The target is UPF0342 protein H0A61_02728, from Clostridia.

Target sequence: MSVYDKAHELARALSQCSEYKNYKRALDRIKGDEKAKEMFLDFRKKQLEIQMDQISGKDTGEKMKQLENLYQVLSYNDDLKNLLEAEAKFATLVADIQGILSKAMDLDLKD

Starting binder: MSKSDEEDKEFKEFLLESMLVLLDYVKEHGDHRAAARIIPQLERVLKSDDPDDAEFVIINLLNIINQLIQKQRSQ

All structures and binding outcomes here are computed; none has been measured.

## Candidate 1

I58S+I59M+I65M vs. the starting design: stronger predicted binding. On the binder's third helix, S58 gives up isoleucine's contact with target L48 but hydrogen-bonds to R44. M59 leaves target Y23, keeps F90 and A91, and reaches E87 and V94. M65 adds target L48 and I55 to Q51 and M52. Flexible methionines may fit these largely nonpolar surfaces better, though no substitution can be credited alone. This becomes the template, the design carried forward.

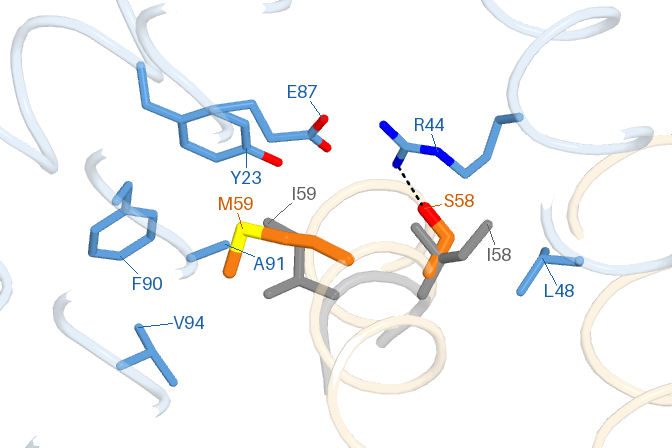
I59M and I58S near target R44, L48, F90 and V94, with old side chains gray, new ones orange and target residues blue. Throughout, dashed lines are the polar contacts of just the one model drawn; some don't hold up in repeat predictions, and the text doesn't count them.

## Candidate 2

With L68V installed, the binder is predicted to be about equivalent. Valine, like leucine, rests against target I55, so the shorter nonpolar side chain appears sufficient. The template stays.

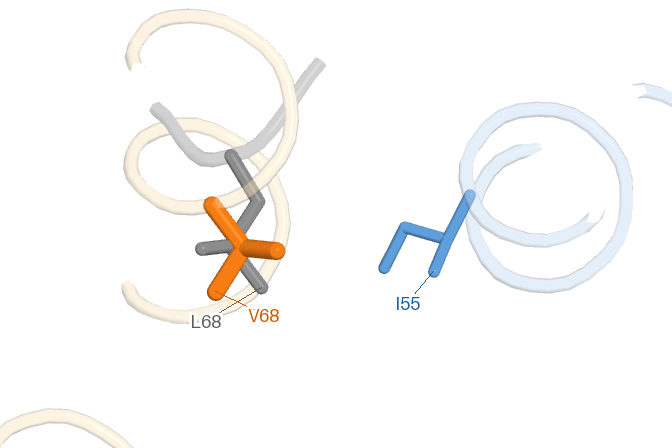
L68V beside target I55.

## Candidate 3

Calculations indicate that E7M+H32D+N60L strongly disfavors complex formation. In the template, binder E7 lies against the like-charged target E38, H32 has no stable contact, and N60 grazes target V94. The candidate cannot be placed reliably on the target, so contacts cannot explain the loss. It is dropped.

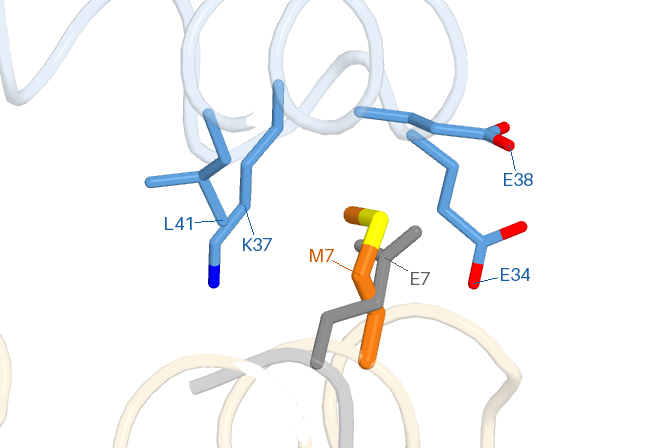
E7M, overlaid on the template's pose, near target E34, K37, E38 and L41.

## Candidate 4

My read on E7R+G30A+H32M: probably no real difference in predicted affinity. In the first helix, R7 replaces the like-charge pairing with a salt bridge to target E38, yet no net gain follows, perhaps because exposed ion pairs compete with water. Binder positions 30, in a loop, and 32 lack lasting target contacts before and after. The template stays.

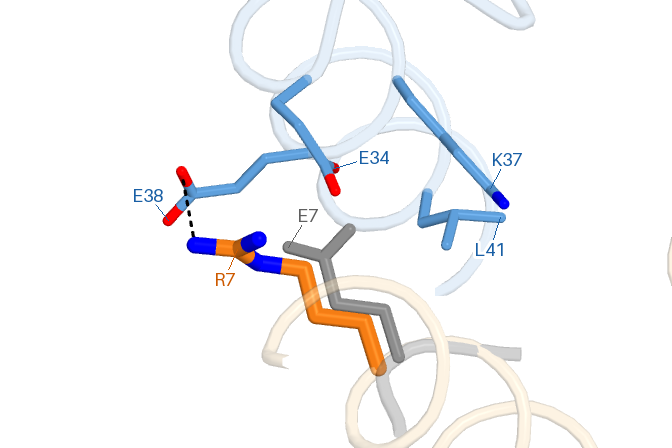
E7R near target E34, K37, E38 and L41.

## Candidate 5

L15F+R37N+Q72W vs. the template: far weaker predicted binding. Binder R37, on the second helix, originally lies against target Q98, while L15 only brushes target L48, and Q72 skims Q54 and I55. The added aromatic bulk may be hard to accommodate, but without a dependable pose the cause is unresolved. The candidate is dropped.

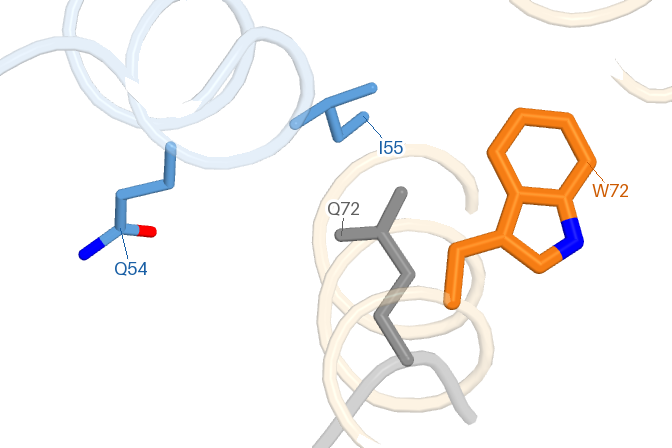
Q72W, overlaid on the template's pose, beside target Q54 and I55.

## Candidate 6

With M59S installed, the model expects a roughly equivalent binder. Serine gives up methionine's contacts with target F90, A91 and V94 but hydrogen-bonds to E87. Meanwhile, binder F56 shifts from target F90 to Y20, Y23 and L27. These new interactions may offset the lost nonpolar contact. The template keeps M59.

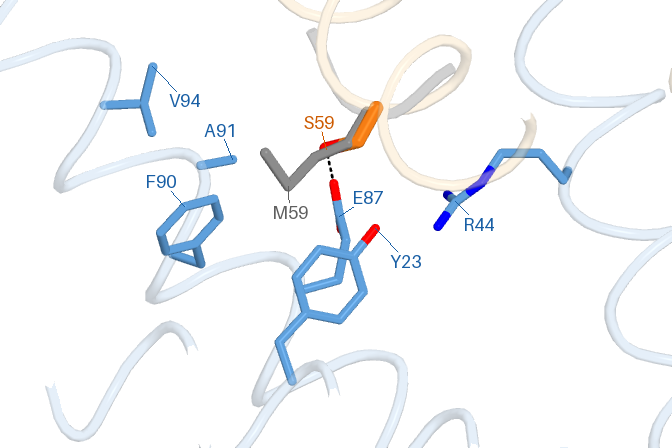
M59S near target E87, F90, A91 and V94.

## Candidate 7

Calculations indicate that F11Y+A36S+F56L disfavors complex formation. Binder Y11 meets target L41 and R44 as phenylalanine does, and position 36 stays off the interface. L56 only grazes target Y23 and F90, where F56 sits against F90. Binder S58 also loses its hydrogen bond to target R44. Either aromatic position could be responsible, and the candidate is dropped.

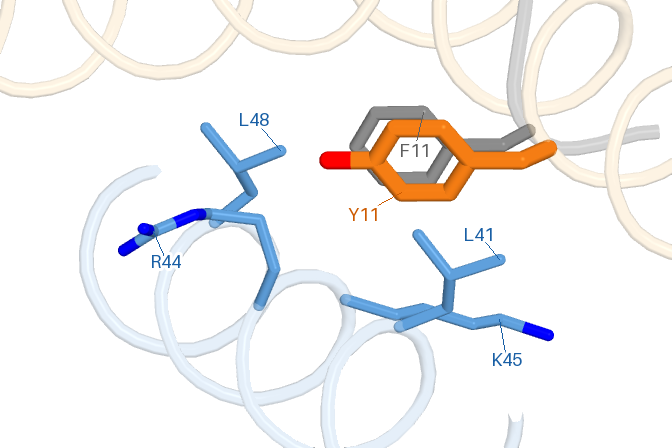
F11Y near target L41, R44, K45 and L48.

## Candidate 8

My read on E55R+S58E+M65F: probably a loss in predicted affinity. Binder R55 stays against target L27 and F40 and forms a backbone hydrogen bond with Y23, but forfeits glutamate's salt bridge to R44. Binder E58 takes over that bridge, and F65 touches the same residues as methionine. Relocating the acid may not compensate for bringing a positive charge near target R44. The template stays.

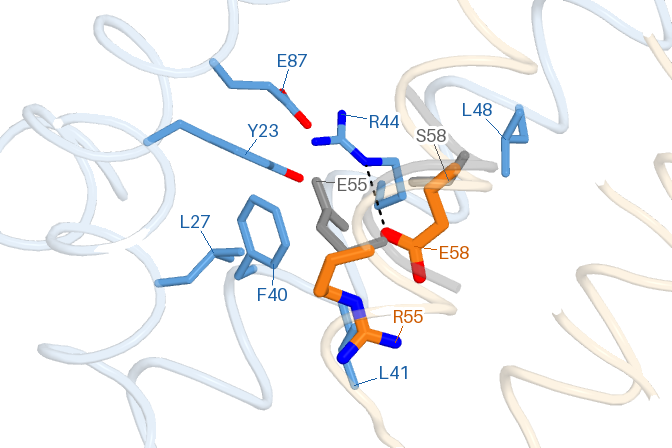
E55R and S58E near target Y23, L27, F40 and R44.

## Candidate 9

E7K+F14V+E55Q vs. the template: weaker predicted binding. Binder K7 forms salt bridges with target E38 and D42, though it approaches the like-charged K45. V14 keeps target K45 but loses phenylalanine's reach to L48 and E49. Neutral Q55 retains target L27 and F40 without the Y23 contact or R44 salt bridge. The losses at 14 and 55 plausibly outweigh the new ion pairs. The template stays.

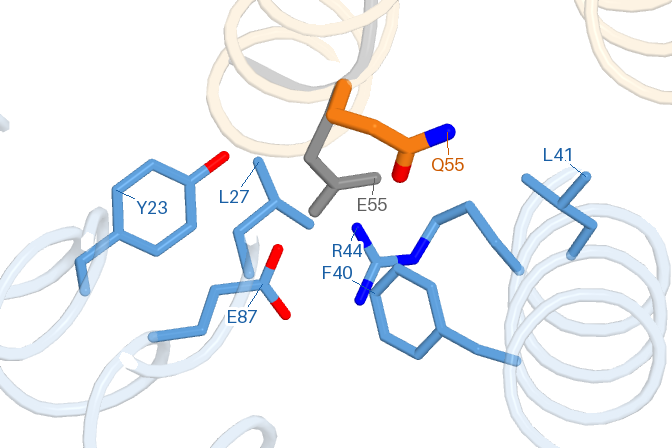
E55Q near target Y23, L27, F40 and R44.

## Candidate 10

With F11Y installed alone, the binder is predicted to be inferior. The ring still meets target L41 and R44, but binder S58 again loses its hydrogen bond to R44, and binder L61 leaves target L48. The added hydroxyl may disturb the fit around R44, which could also account for candidate 7. F11 is retained.

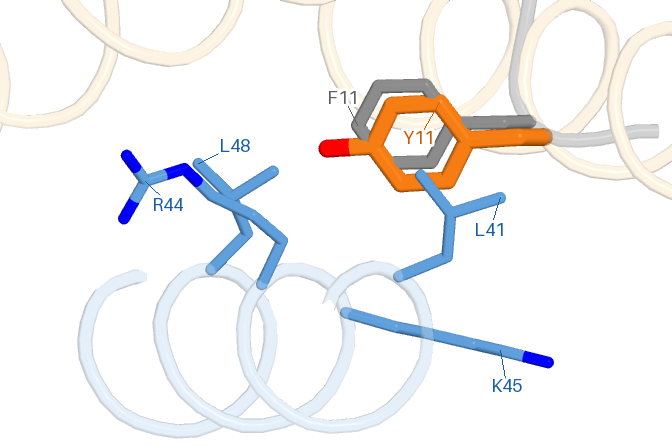
F11Y beside target L41, R44, K45 and L48.

## Candidate 11

Calculations indicate that R33K is about neutral toward complex formation. On the second helix, arginine's contact with target L107 gives way to a lysine salt bridge with D106, apparently an even trade near the target's C-terminus. The template stays.

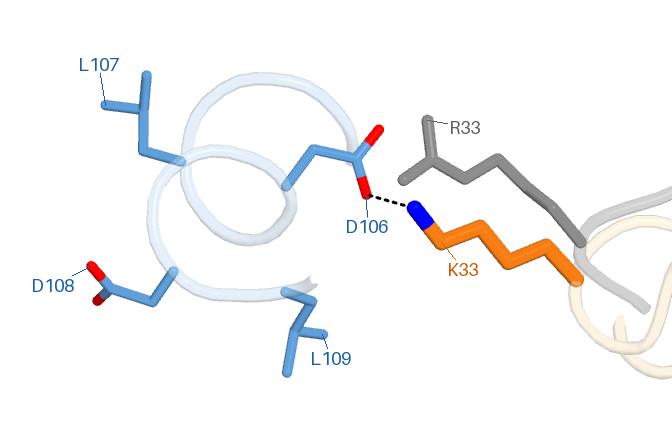
R33K near target D106, L107 and D108.

## Candidate 12

My read on H32Y: probably no real change in predicted affinity. Neither side chain engages the target consistently, so the larger ring seems to have little to contribute. The template stays.

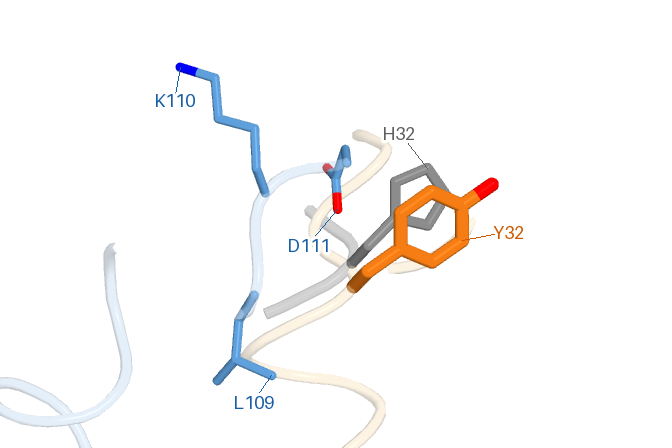
H32Y with target L109, K110 and D111.

## Candidate 13

N63Y vs. the template: weaker predicted binding. On the third helix, asparagine sits against target A91 and hydrogen-bonds to its backbone. Tyrosine instead reaches A95 and Q98, hydrogen-bonding to the latter, while binder R37 loses Q98 and binder E55 loses its packing against target Y23. The compact backbone interaction may be worth more than the ring's new contacts. N63 is retained.

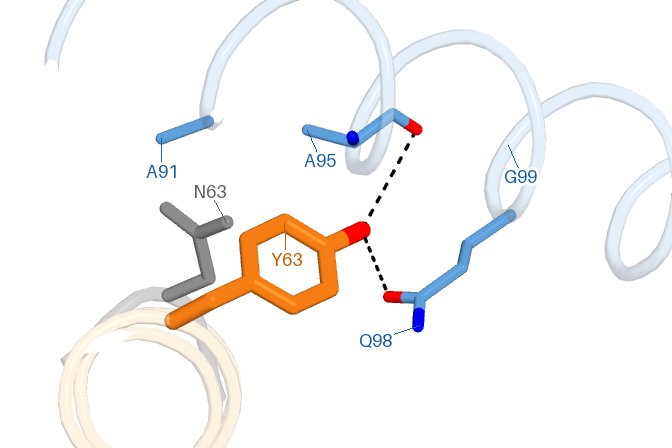
N63Y near target A91, A95 and Q98.

## Candidate 14

With H32D+M59I+Q67E installed, the model expects an inferior binder. Binder I59, the starting residue, regains target Y23 and loses V94. D32 has no persistent contact, and E67 only brushes target Q98, where glutamine brushes A95 as well. These small shifts do not clearly explain the loss. The template stays.

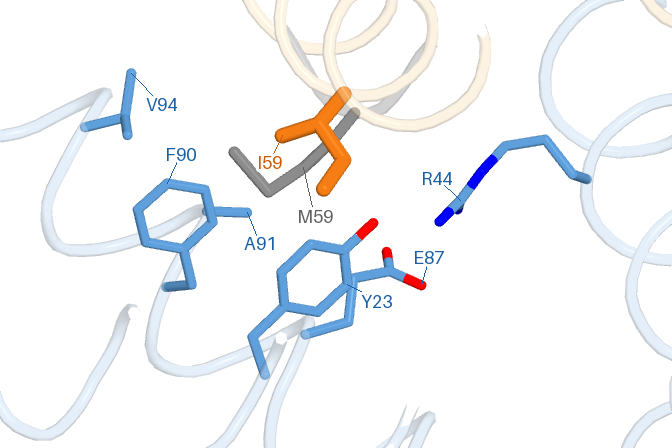
M59I near target Y23, F90, A91 and V94.

## Candidate 15

Calculations indicate that L15Q+E55L+S58E strongly disfavors complex formation. The binder adopts a different pose. L55 lies against target A11, L14, Y20 and F90, away from glutamate's place by L27, F40 and R44. Binder E58 pairs with target R44 and hydrogen-bonds to Y23, while position 15 goes from grazing target L48 to grazing Y20. Losing E55 may remove an anchor, although the polar Q15 could also unsettle the binder's fold. The candidate is dropped.

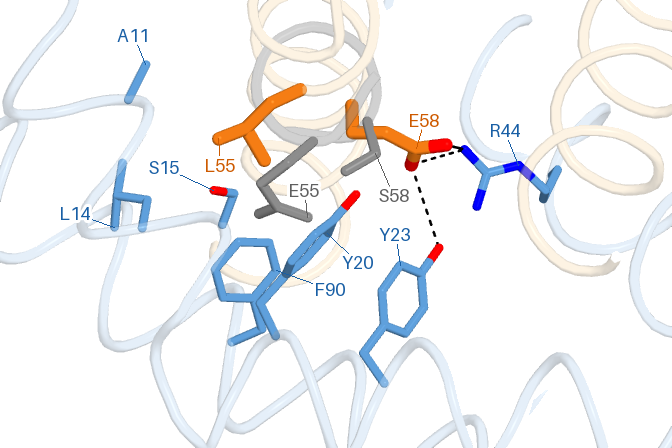
E55L and S58E, with the template overlaid on the new pose, near target L14, Y20, Y23, R44 and F90.

## Candidate 16

My read on Q67E alone: probably a gain in predicted affinity. Glutamine, on the third helix, skims target A95 and Q98, and glutamate has no stable target contact, so the interface offers no direct explanation. The result suggests that H32D, M59I or their combination caused candidate 14's loss. This becomes the template.

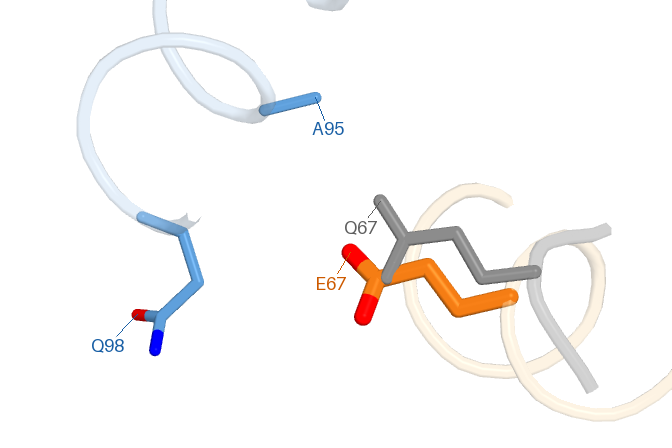
Q67E near target A95 and Q98.

## Candidate 17

L68V vs. the new template: about equivalent predicted binding. Valine again preserves the contact with target I55, and a lost backbone hydrogen bond between binder L62 and target Q51 has no evident cost. L68 is retained.

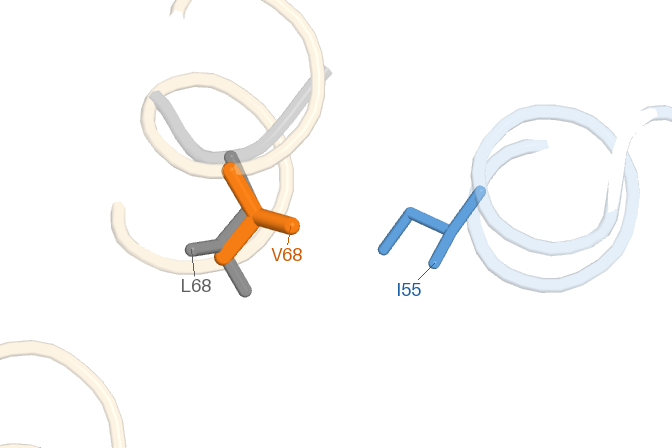
L68V next to target I55.

## Candidate 18

With K3R+S4Q+F11D installed, the binder is predicted to be far inferior. Position 3 stays off the interface, and Q4 loses serine's hydrogen bond to target K37. D11 hardly reaches target L41 and leaves R44. Binder D8's salt bridge to target K37 and S58's hydrogen bond to R44 also disappear. A short acid is a poor replacement for a ring against leucine, making F11D the likeliest cause, though it is not isolated. The template stays.

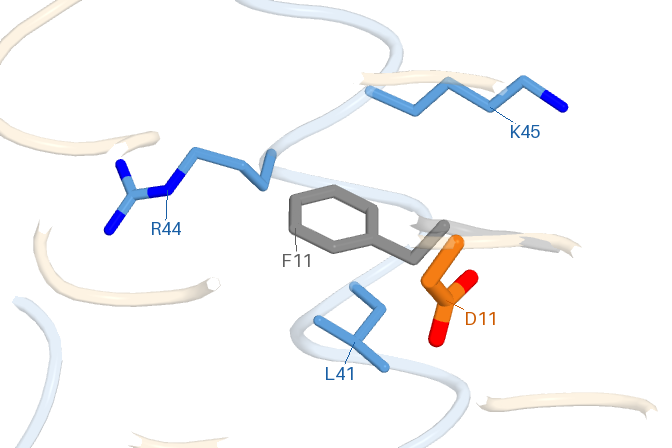
F11D near target L41, R44 and K45.

## Final design

The best design overall is candidate 16, carrying I58S+I59M+I65M+Q67E. It is predicted to bind better than the starting design, with a confidently modelled interface.

Final sequence: MSKSDEEDKEFKEFLLESMLVLLDYVKEHGDHRAAARIIPQLERVLKSDDPDDAEFVSMNLLNIMNELIQKQRSQ

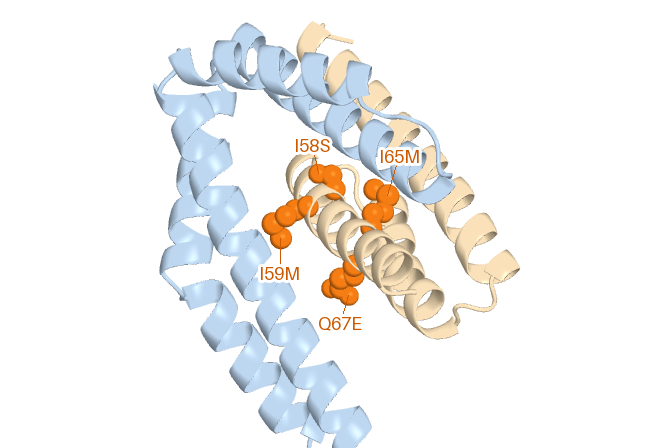
The final complex, with the target pale blue, the binder pale orange and side chains that differ from the start as orange spheres.

## What the target wants

The predictions favor a binder organized around target R44, with phenylalanine at binder position 11, glutamate at 55 for a salt bridge, and serine at 58 for a hydrogen bond. Even tyrosine at 11 is disfavored. Every candidate replacing E55 fares worse, though each carries other substitutions.

Alongside, the modelled interface covers target L48, M52 and I55 with nonpolar side chains: binder F14, V21, L22, Y25, L61, L62, M65, L68 and I69. Valine serves equally at 68. Near target F90 and A91, the predictions favor keeping binder F56, asparagine rather than tyrosine at 63, and methionine or serine at 59. They prefer glutamate to glutamine at 67, for reasons the contacts do not reveal.

Added salt bridges from binder positions 7 and 33 bring no predicted net gain. Aspartate at 11 or 32, and the combination of bulky rings at 15 and 72, appear only in losing candidates with several substitutions, and are best avoided until tested singly.